The target is MraZ, a transcriptional regulator from Finegoldia magna. Its binding site spans helices, strands and loops, with hydrophobic side chains bordered by polar and charged ones. The binder is a 65-residue minibinder that meets this site with the first two of its three helices.

Target sequence: MFINEYFHNIDSKGRVIMPSKFRDEIGEEFYITKGMDECLFVYPVSAFIQMTEKLNKLSLTRRQARAFSRVFFSGASNQEIDKQGRFLIPQSLRSYADIKKEVAIIGVSNRIEIWDKEKWEQYSNDSSLNYDDLADGLNDLDL

Starting binder: MSEDDMALNILFIYILFTEFAEERGDRDAARRMVRIMQDFADTGDAERAMRRMKRLMREYFRRNR

Predicted structure:
């Protein structure tokens, strides 16, 4: 279970330290994906696979399956922690999340979220005014 | 927000809510979310899907407080 908030700088190559408290549970390999609210989601390999199995409940044509695969998987990145405890956030994902110099690395139970630090501080401090397309129901899921 | 970003959000709502409901044994709520997602897959109507997902979640959490 991932909990707590950590803050680190991203280096010029796009690498950031994985909090030591997260390393055992996230494993040697993990996936980074686009997340909701212009952040990034990070999953252990097994959790990523289990998450994608929810698509098996759908009766998809080949065209529909290709479209969903493009949306979900084309931005996903398999990463690992190096000897210095760092991992790479690919440039396309940094652009998606508008990551500048500092990142917030957030434990959210079964996943890690990566945010631009300033955006995270605004989001977490402005809970009564969090307007997005995802609505109130999603906030309840994060309880 | 791009069309792909909207589809990504809908996909995550489907995954997260379905997992949440199944963990609590709420098979009916999970099945209703699958139906909404299947309709989105068939029609591509993101606004309808988002509206139906919001309604389902709002009703579910109101009842299960």
């Amino acid at each position: 279970m991932f909990i707590n908030e950590y803050f680190h700088n991203i280096d010029s190559k796009g690498r950031v330290i994985m909090p030591s408290k997260f390393r055992d549970e996230i494993g040697e390999e993990f996936y980074i994906t686009k997340g909701m609210d212009e952040c990034l989601f990070v999953y252990p390999v097994s959790a990523f696979i289990q998450m994608t199995e929810k698509l098996n409940k759908l009766s998809l044509t080949r065209r529909q399956a290709r479209a969903f695969s493009r949306v979900f998987f084309s931005g996903a990145s398999n990463q690992e922690i190096d000897k210095q405890g760092r991992f790479l956030i690919p440039q396309s994902l940094r652009s998606y999340a508008d990551i500048k110099k500092e990142v917030a690395i957030i434990g959210v139970s079964n996943r890690i979220e990566i945010w631009d630090k300033e955006k995270w501080e605004q989001y977490s401090n402005d809970s009564s005014l969090n307007y997005d397309d995802l609505a109130d129901g999603l906030n309840d899921l994060d309880l | 927000m791009s069309e792909d970003d909207m589809a990504l959000n809908i996909l995550f709502i489907y995954i997260l809510f379905t997992e949440f409901a199944e963990e609590r044994g709420d098979r009916d709520a999970a099945r209703r979310m699958v139906r909404i997602m299947q309709d989105f897959a068939d029609t591509g109507d993101a606004e309808r899907a988002m509206r139906r997902m919001k309604r389902l979640m709002r009703e579910y959490f109101r009842r299960n407080r």

Every structure and binding outcome here is computed from a model of the interface, not measured. Each trial adds mutations to the incumbent, the best design so far.

Trial 1. Binder Met37 rests against target Leu58 and Phe68, while binder Met1 has no steady contact. Does M1I/M37E make this binder stickier to the target?

Prediction: No, far less sticky. No reliable pose emerges, possibly because a charged glutamate is costly to bury against leucine and phenylalanine.

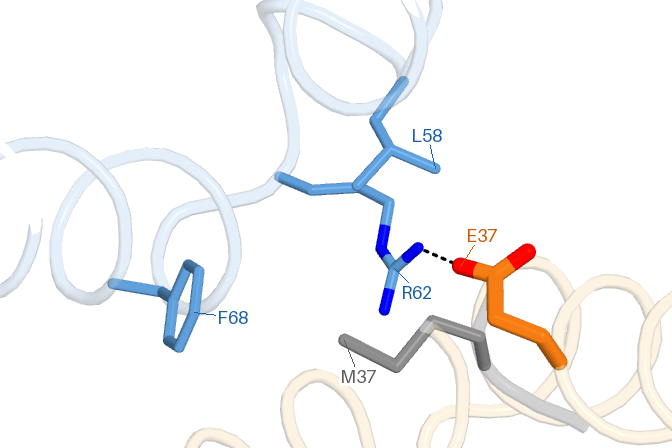
M37E near target Leu58, Arg62 and Phe68, with the old side chain gray, the new one orange and target residues blue. These views use one predicted model apiece and draw its polar contacts as dashes; the text counts only contacts that most of the models share.

Trial 2. Binder Phe12 nestles among target Met36, Phe41, Met51 and Phe72; binder Glu22 forms salt bridges with target Lys54 and Lys57. Would the F12M/E22W variant bind more weakly than the incumbent, or more strongly?

Prediction: Much more weakly, most likely. Its placement is uncertain, and losing the aromatic ring, the salt bridges or both could be responsible.

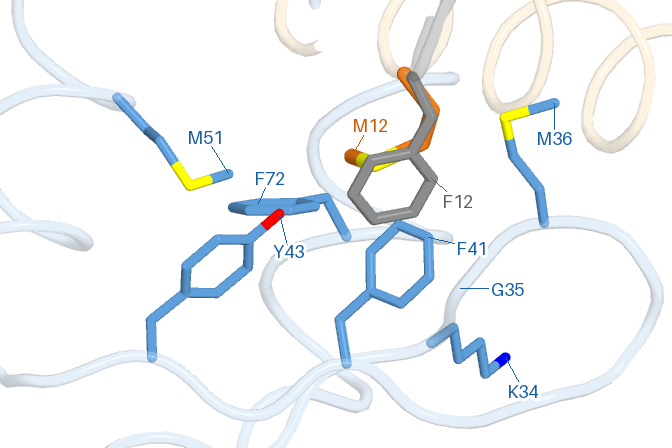
F12M with target Met36, Phe41, Met51 and Phe72.

Trial 3. Binder Glu19 grazes target Lys54 and Asn110, and the binder's own Lys54, in helix 3, has no lasting contact. Is E19T/K54E deleterious to binding?

Prediction: No, it is neutral, and the incumbent stays. Thr19 still grazes target Lys54 and binder Glu54 finds no partner, suggesting that neither position contributes much.

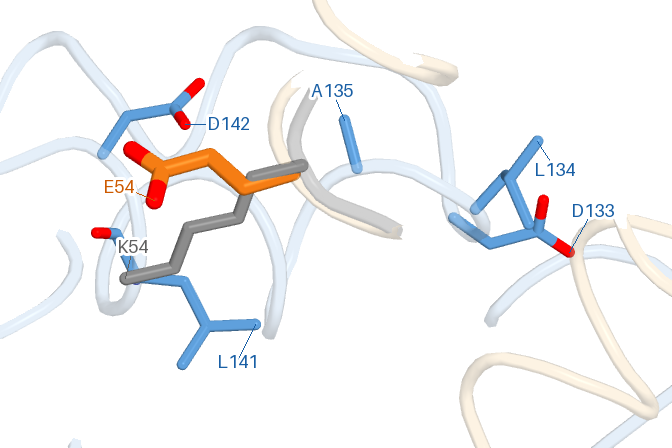
Binder K54E with target Asp133, Leu134 and Asp142.

Trial 4. Binder Ala41 lies against target Phe68, its backbone hydrogen-bonded to target Gln64; binder Glu19 is peripheral. If the incumbent acquires E19K/A41M, which direction would binding move?

Prediction: Downward, most likely. The model settles on no clear pose. Methionine may be too long for the place where alanine lets helix 2 approach closely.

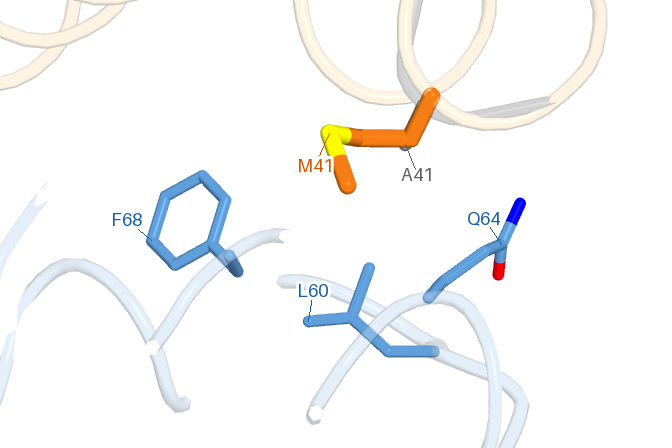
A41M beside target Leu60, Gln64 and Phe68.

Trial 5. Binder Tyr14 touches target Lys54 and Leu58 and hydrogen-bonds to that lysine's backbone; binder Phe12 occupies the hydrophobic patch around target Phe41. Is F12H/Y14S likely to make the binder stickier?

Prediction: No, likely less sticky. The new contacts are unresolved, but both replacements are smaller and more polar, so they probably give up hydrophobic packing.

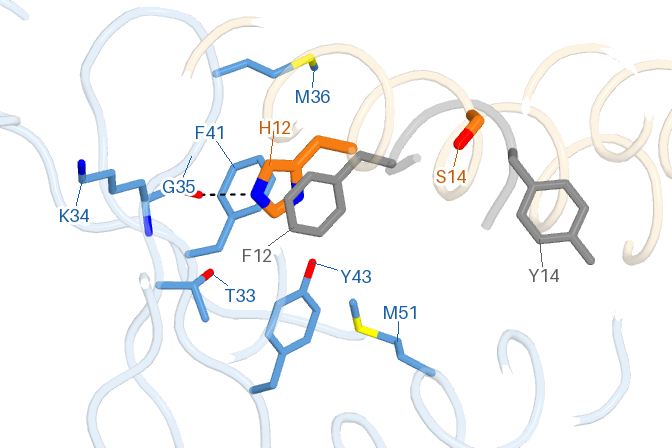
F12H/Y14S with target Met36, Phe41, Tyr43 and Met51.

Trial 6. Binder Ile15 presses against target Met51, Lys54 and Phe72, while binder Asp5 only brushes target Lys34 and Tyr96. Does D5F/I15W make this binder stickier?

Prediction: No, less sticky. There is no dependable pose to inspect, though tryptophan could overcrowd a space that isoleucine already fills.

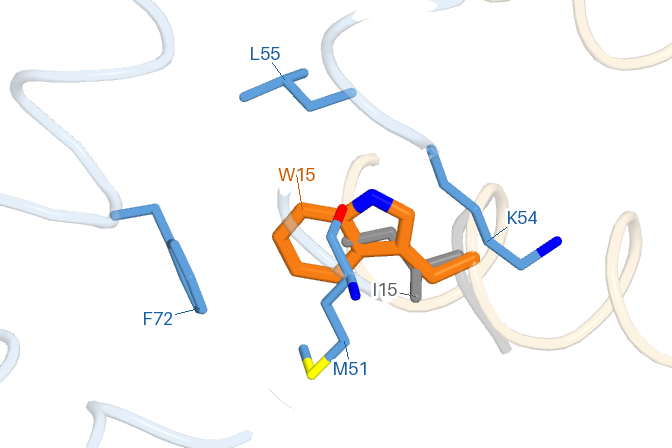
I15W among target Met51, Lys54, Leu55 and Phe72.

Trial 7. Binder Gln38 leans on target Ser59 and hydrogen-bonds to its backbone; binder Thr18 skims target Lys57. Would T18W/Q38N weaken binding or strengthen it?

Prediction: Weaken it, most likely. The geometry is uncertain. The shorter asparagine may miss the hydrogen bond, or tryptophan may suit the site's charged edge poorly.

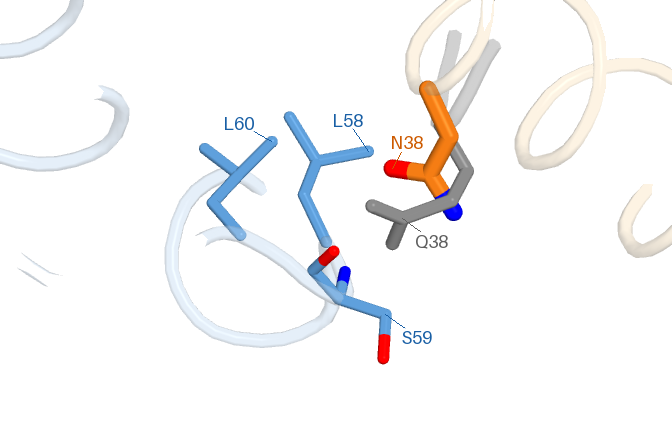
Q38N beside target Leu58, Ser59 and Leu60.

Trial 8. Binder Leu8 fits against target Lys34, Val71 and Phe72, whereas binder Phe61 has no steady partner. Is L8F/F61L deleterious to binding?

Prediction: Yes, deleterious. The binder cannot be placed with confidence. Perhaps a rigid ring fits position 8 less well than leucine, although the helix 3 mutation could also matter.

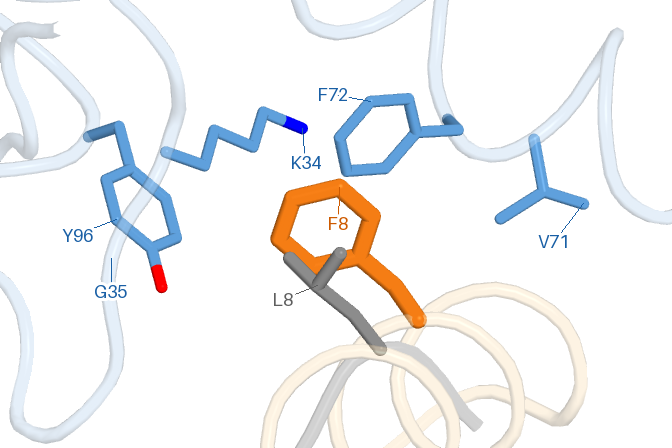
L8F with target Lys34, Val71, Phe72 and Tyr96.

Trial 9. Binder Leu11 touches target Phe72, and binder Met1 remains unengaged. If the incumbent acquires M1A/L11M, which direction would binding move?

Prediction: Probably nowhere; it stays flat, and neither mutation is kept. Met11 reaches target Leu55, Phe68 and Val71 as well as Phe72. The cost of ordering its flexible side chain may offset that wider contact.

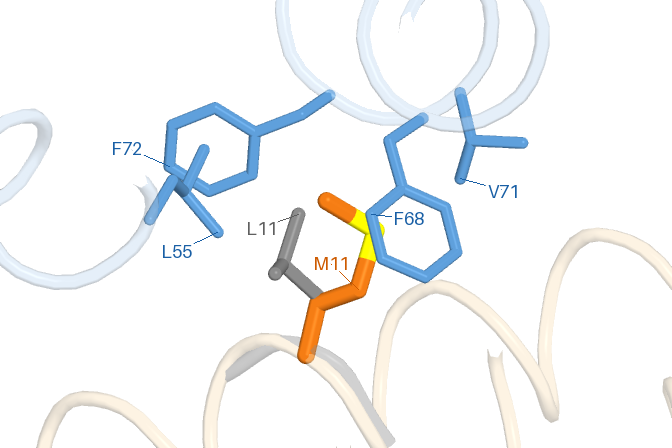
L11M among target Leu55, Phe68, Val71 and Phe72.

Trial 10. Binder Ala41 adjoins target Gln64 and Phe68, while binder Met57 lightly touches target Leu134 and Leu138. Is A41R/M57R likely to make the binder stickier?

Prediction: No, likely less sticky. No convincing pose appears. Both mutations put long, charged side chains near hydrophobic target residues, a plausible mismatch.

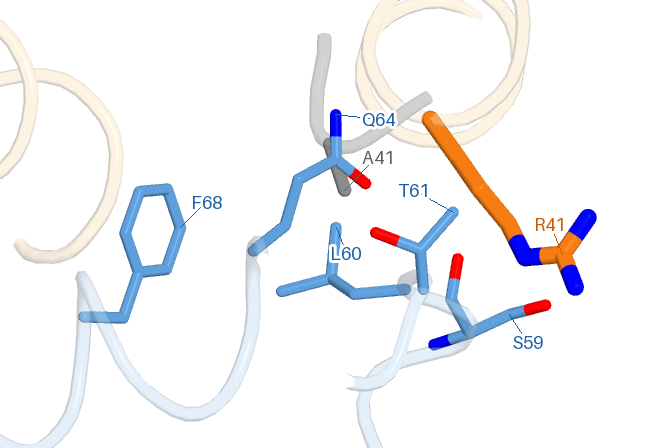
A41R near target Leu60, Gln64 and Phe68.

Trial 11. Binder Leu11 meets target Phe72; binder Tyr14 contacts target Leu58 and Lys54, bonding to the latter's backbone. Does L11M/Y14W make this binder stickier?

Prediction: No, less sticky. Met11 touches target Leu55, Phe68 and Phe72, and Trp14 lies against target Lys54 and Leu55 without the hydrogen bond. Binder Ala7, Ile15 and Glu22 also lose their respective contacts with target Val71, Lys54 and Lys57. Since L11M is tolerated in trial 9, suspicion falls on tryptophan, which adds bulk and lacks tyrosine's hydroxyl.

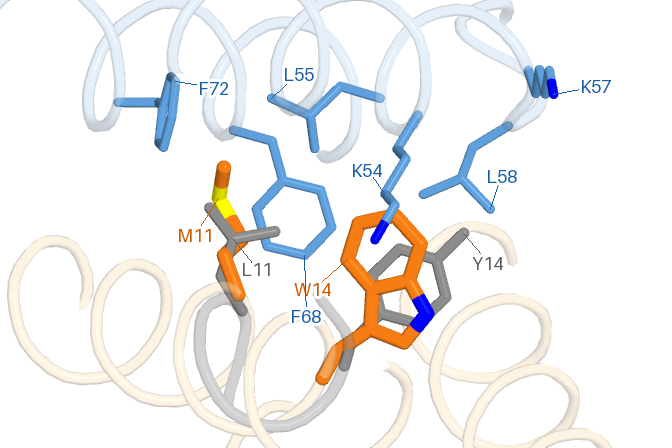
L11M/Y14W with target Lys54, Leu55, Phe68 and Phe72.

Trial 12. Binder Ala7 and Leu11 sit against target Val71 and Phe72, respectively. Would the A7Y/L11N variant bind more weakly than the incumbent, or more strongly?

Prediction: Far more weakly, most likely. The pose is unresolved. Tyrosine may crowd the valine, and asparagine's amide would probably lack hydrogen-bond partners on this oily surface.

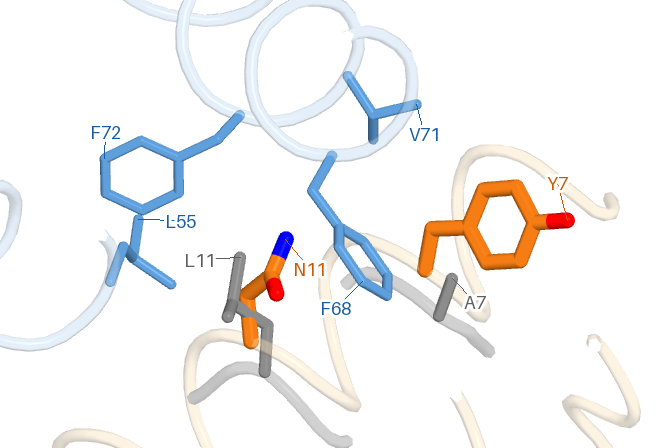
A7Y/L11N near target Leu55, Phe68, Val71 and Phe72.

Trial 13. Binder Glu19 scarcely reaches target Lys54 and Asn110, while binder Ala41 tucks beside target Gln64 and Phe68. Is E19Q/A41I deleterious to binding?

Prediction: Yes, deleterious. No trustworthy pose results. Position 19 tolerates threonine in trial 3, so isoleucine's branched bulk at 41 seems the likelier cause.

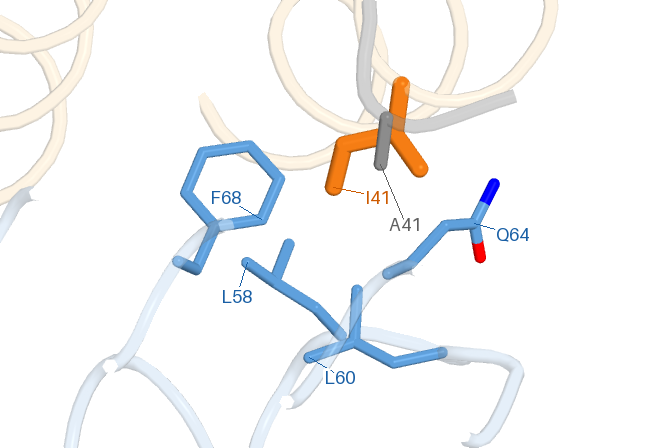
A41I beside target Leu58, Leu60, Gln64 and Phe68.

Trial 14. Binder Ile13 contacts target Met36, and binder Asp4 brushes target Arg70 and Val71. If the incumbent acquires D4S/I13W, which way would binding move?

Prediction: Probably nowhere, leaving the incumbent in place. Ser4 grazes target Val71 and Trp13 keeps the contact with target Met36. Position 13 apparently has room for a large ring but gains little from it.

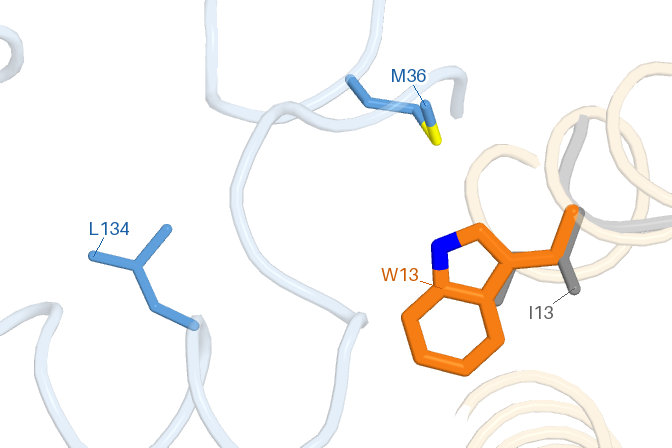
I13W with target Met36 and Leu134.

Trial 15. Binder Ala41 engages target Gln64 and Phe68; binder Phe61 makes no lasting contact. Is A41Q/F61W likely to make the binder stickier?

Prediction: No, likely much less sticky, with no clear pose. Every larger residue tried at 41 accompanies a decline, which suggests a size limit, although none is tested alone.

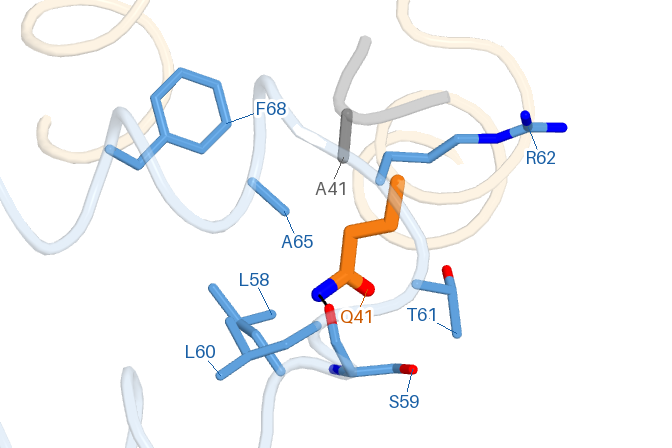
A41Q near target Leu58, Leu60, Ala65 and Phe68.

Trial 16. Binder Leu11 rests on target Phe72, while binder Phe61 has no steady partner. Does L11I/F61R make this binder stickier?

Prediction: Yes, stickier, and this variant becomes the incumbent. Ile11 touches target Phe68, Val71 and Phe72, and Arg61 forms a salt bridge with target Asp140. Binder Asn9 and Ile13 gain contacts with target Met36 and Leu138, respectively, though binder Asp5 nears the like-charged target Glu38. The charge pair, packing by a side chain less flexible than methionine, or both may explain the gain.

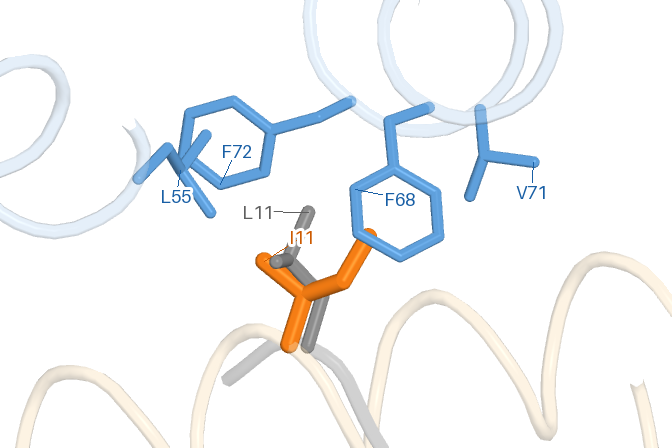
L11I among target Leu55, Phe68, Val71 and Phe72.

Trial 17. Binder Leu16 only skims target Met36, Tyr43, Arg111, Leu138 and Leu143; binder Thr18 grazes target Lys54 and Lys57. Would L16F/T18D weaken binding or strengthen it?

Prediction: Strengthen it, most likely, and both mutations are carried forward. Phe16 settles against target Met36, Phe41, Arg111 and Leu138, while Asp18 forms salt bridges with both lysines. Binder Ile15 loses contact with target Lys54. The ring plausibly fills spare room and the carboxylate complements a positive edge, but their contributions cannot be separated.

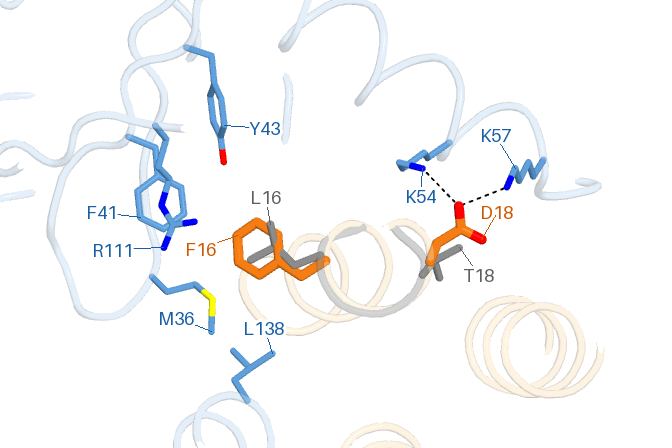
L16F/T18D with target Met36, Phe41, Lys54, Lys57 and Arg111.

Trial 18. Binder Leu8 contacts target Lys34, Val71 and Phe72, and binder Phe40 lies against target Phe68. Is L8F/F40H deleterious to binding?

Prediction: Yes, strongly deleterious, and no reliable pose remains. L8F again accompanies a decline, hinting at poor fit, while the more polar histidine may be an inferior partner for target Phe68.

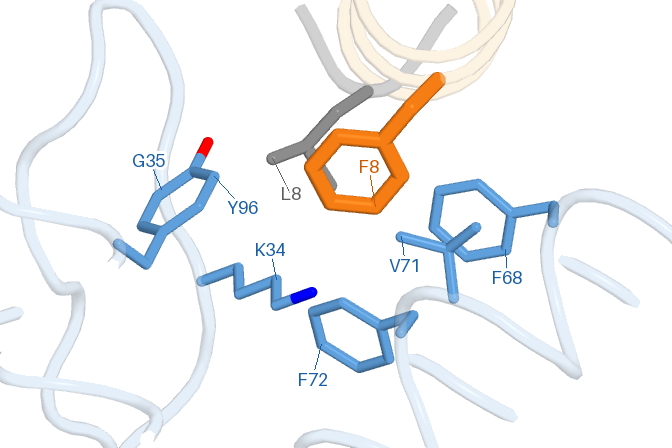
L8F near target Lys34, Phe68, Val71 and Phe72.

Trial 19. Binder Phe12 sits among target Met36, Phe41, Met51 and Phe72, while binder Val34 just reaches target Leu58. If the incumbent acquires F12W/V34L, which direction would binding move?

Prediction: Upward, most likely, making this the incumbent. Trp12 keeps those neighbours, adds target Gly35 and Tyr43, and hydrogen-bonds to the backbone of target Lys34. Leu34 presses on target Lys57 and Leu58. Binder Leu8 gains target Tyr96, while binder Tyr14 loses target Leu58. Tryptophan's broad ring and NH donor may help, as may leucine's longer reach.

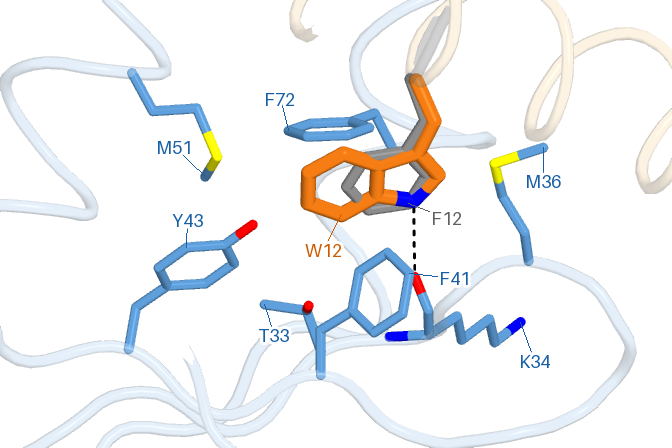
F12W among target Lys34, Met36, Phe41, Tyr43, Met51 and Phe72.

The best design overall carries L11I/F12W/L16F/T18D/V34L/F61R and is predicted to bind far better than the starting binder.

Final binder: MSEDDMALNIIWIYIFFDEFAEERGDRDAARRMLRIMQDFADTGDAERAMRRMKRLMREYRRRNR

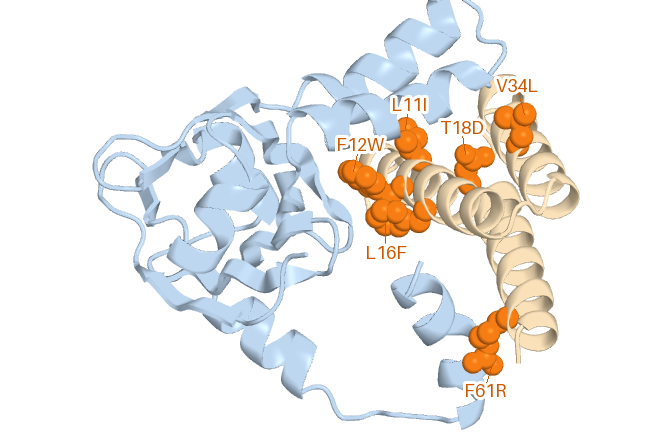
The final complex, with the target pale blue, the binder pale orange and side chains that differ from the start as orange spheres.

Against MraZ, the predictions favor a hydrophobic face on binder helix 1: aliphatic Leu8, Ile11 and Ile15 around target Phe72, and aromatic Trp12 and Phe16 against target Met36 and Phe41. Binder Trp12 and Tyr14 add hydrogen bonds to the target backbone, and acidic residues at 18 and 22 suit the edge formed by target Lys54 and Lys57. On helix 2, they favor hydrophobic Leu34, Met37 and Phe40 over target Leu58 and Phe68, a small alanine at 41, and polar Gln38 and Asp42 bonding to target Ser59 and Gln64. Binder Arg61 is less certain, since its salt bridge is absent from the final interface.

The predictions disfavor extra bulk at binder positions 7, 8, 15 and 41, polar or charged replacements at 11, 12, 37 and 40, and giving up the hydrogen bonds at 14 and 38. Because the mutations come in pairs, each of these preferences remains an inference.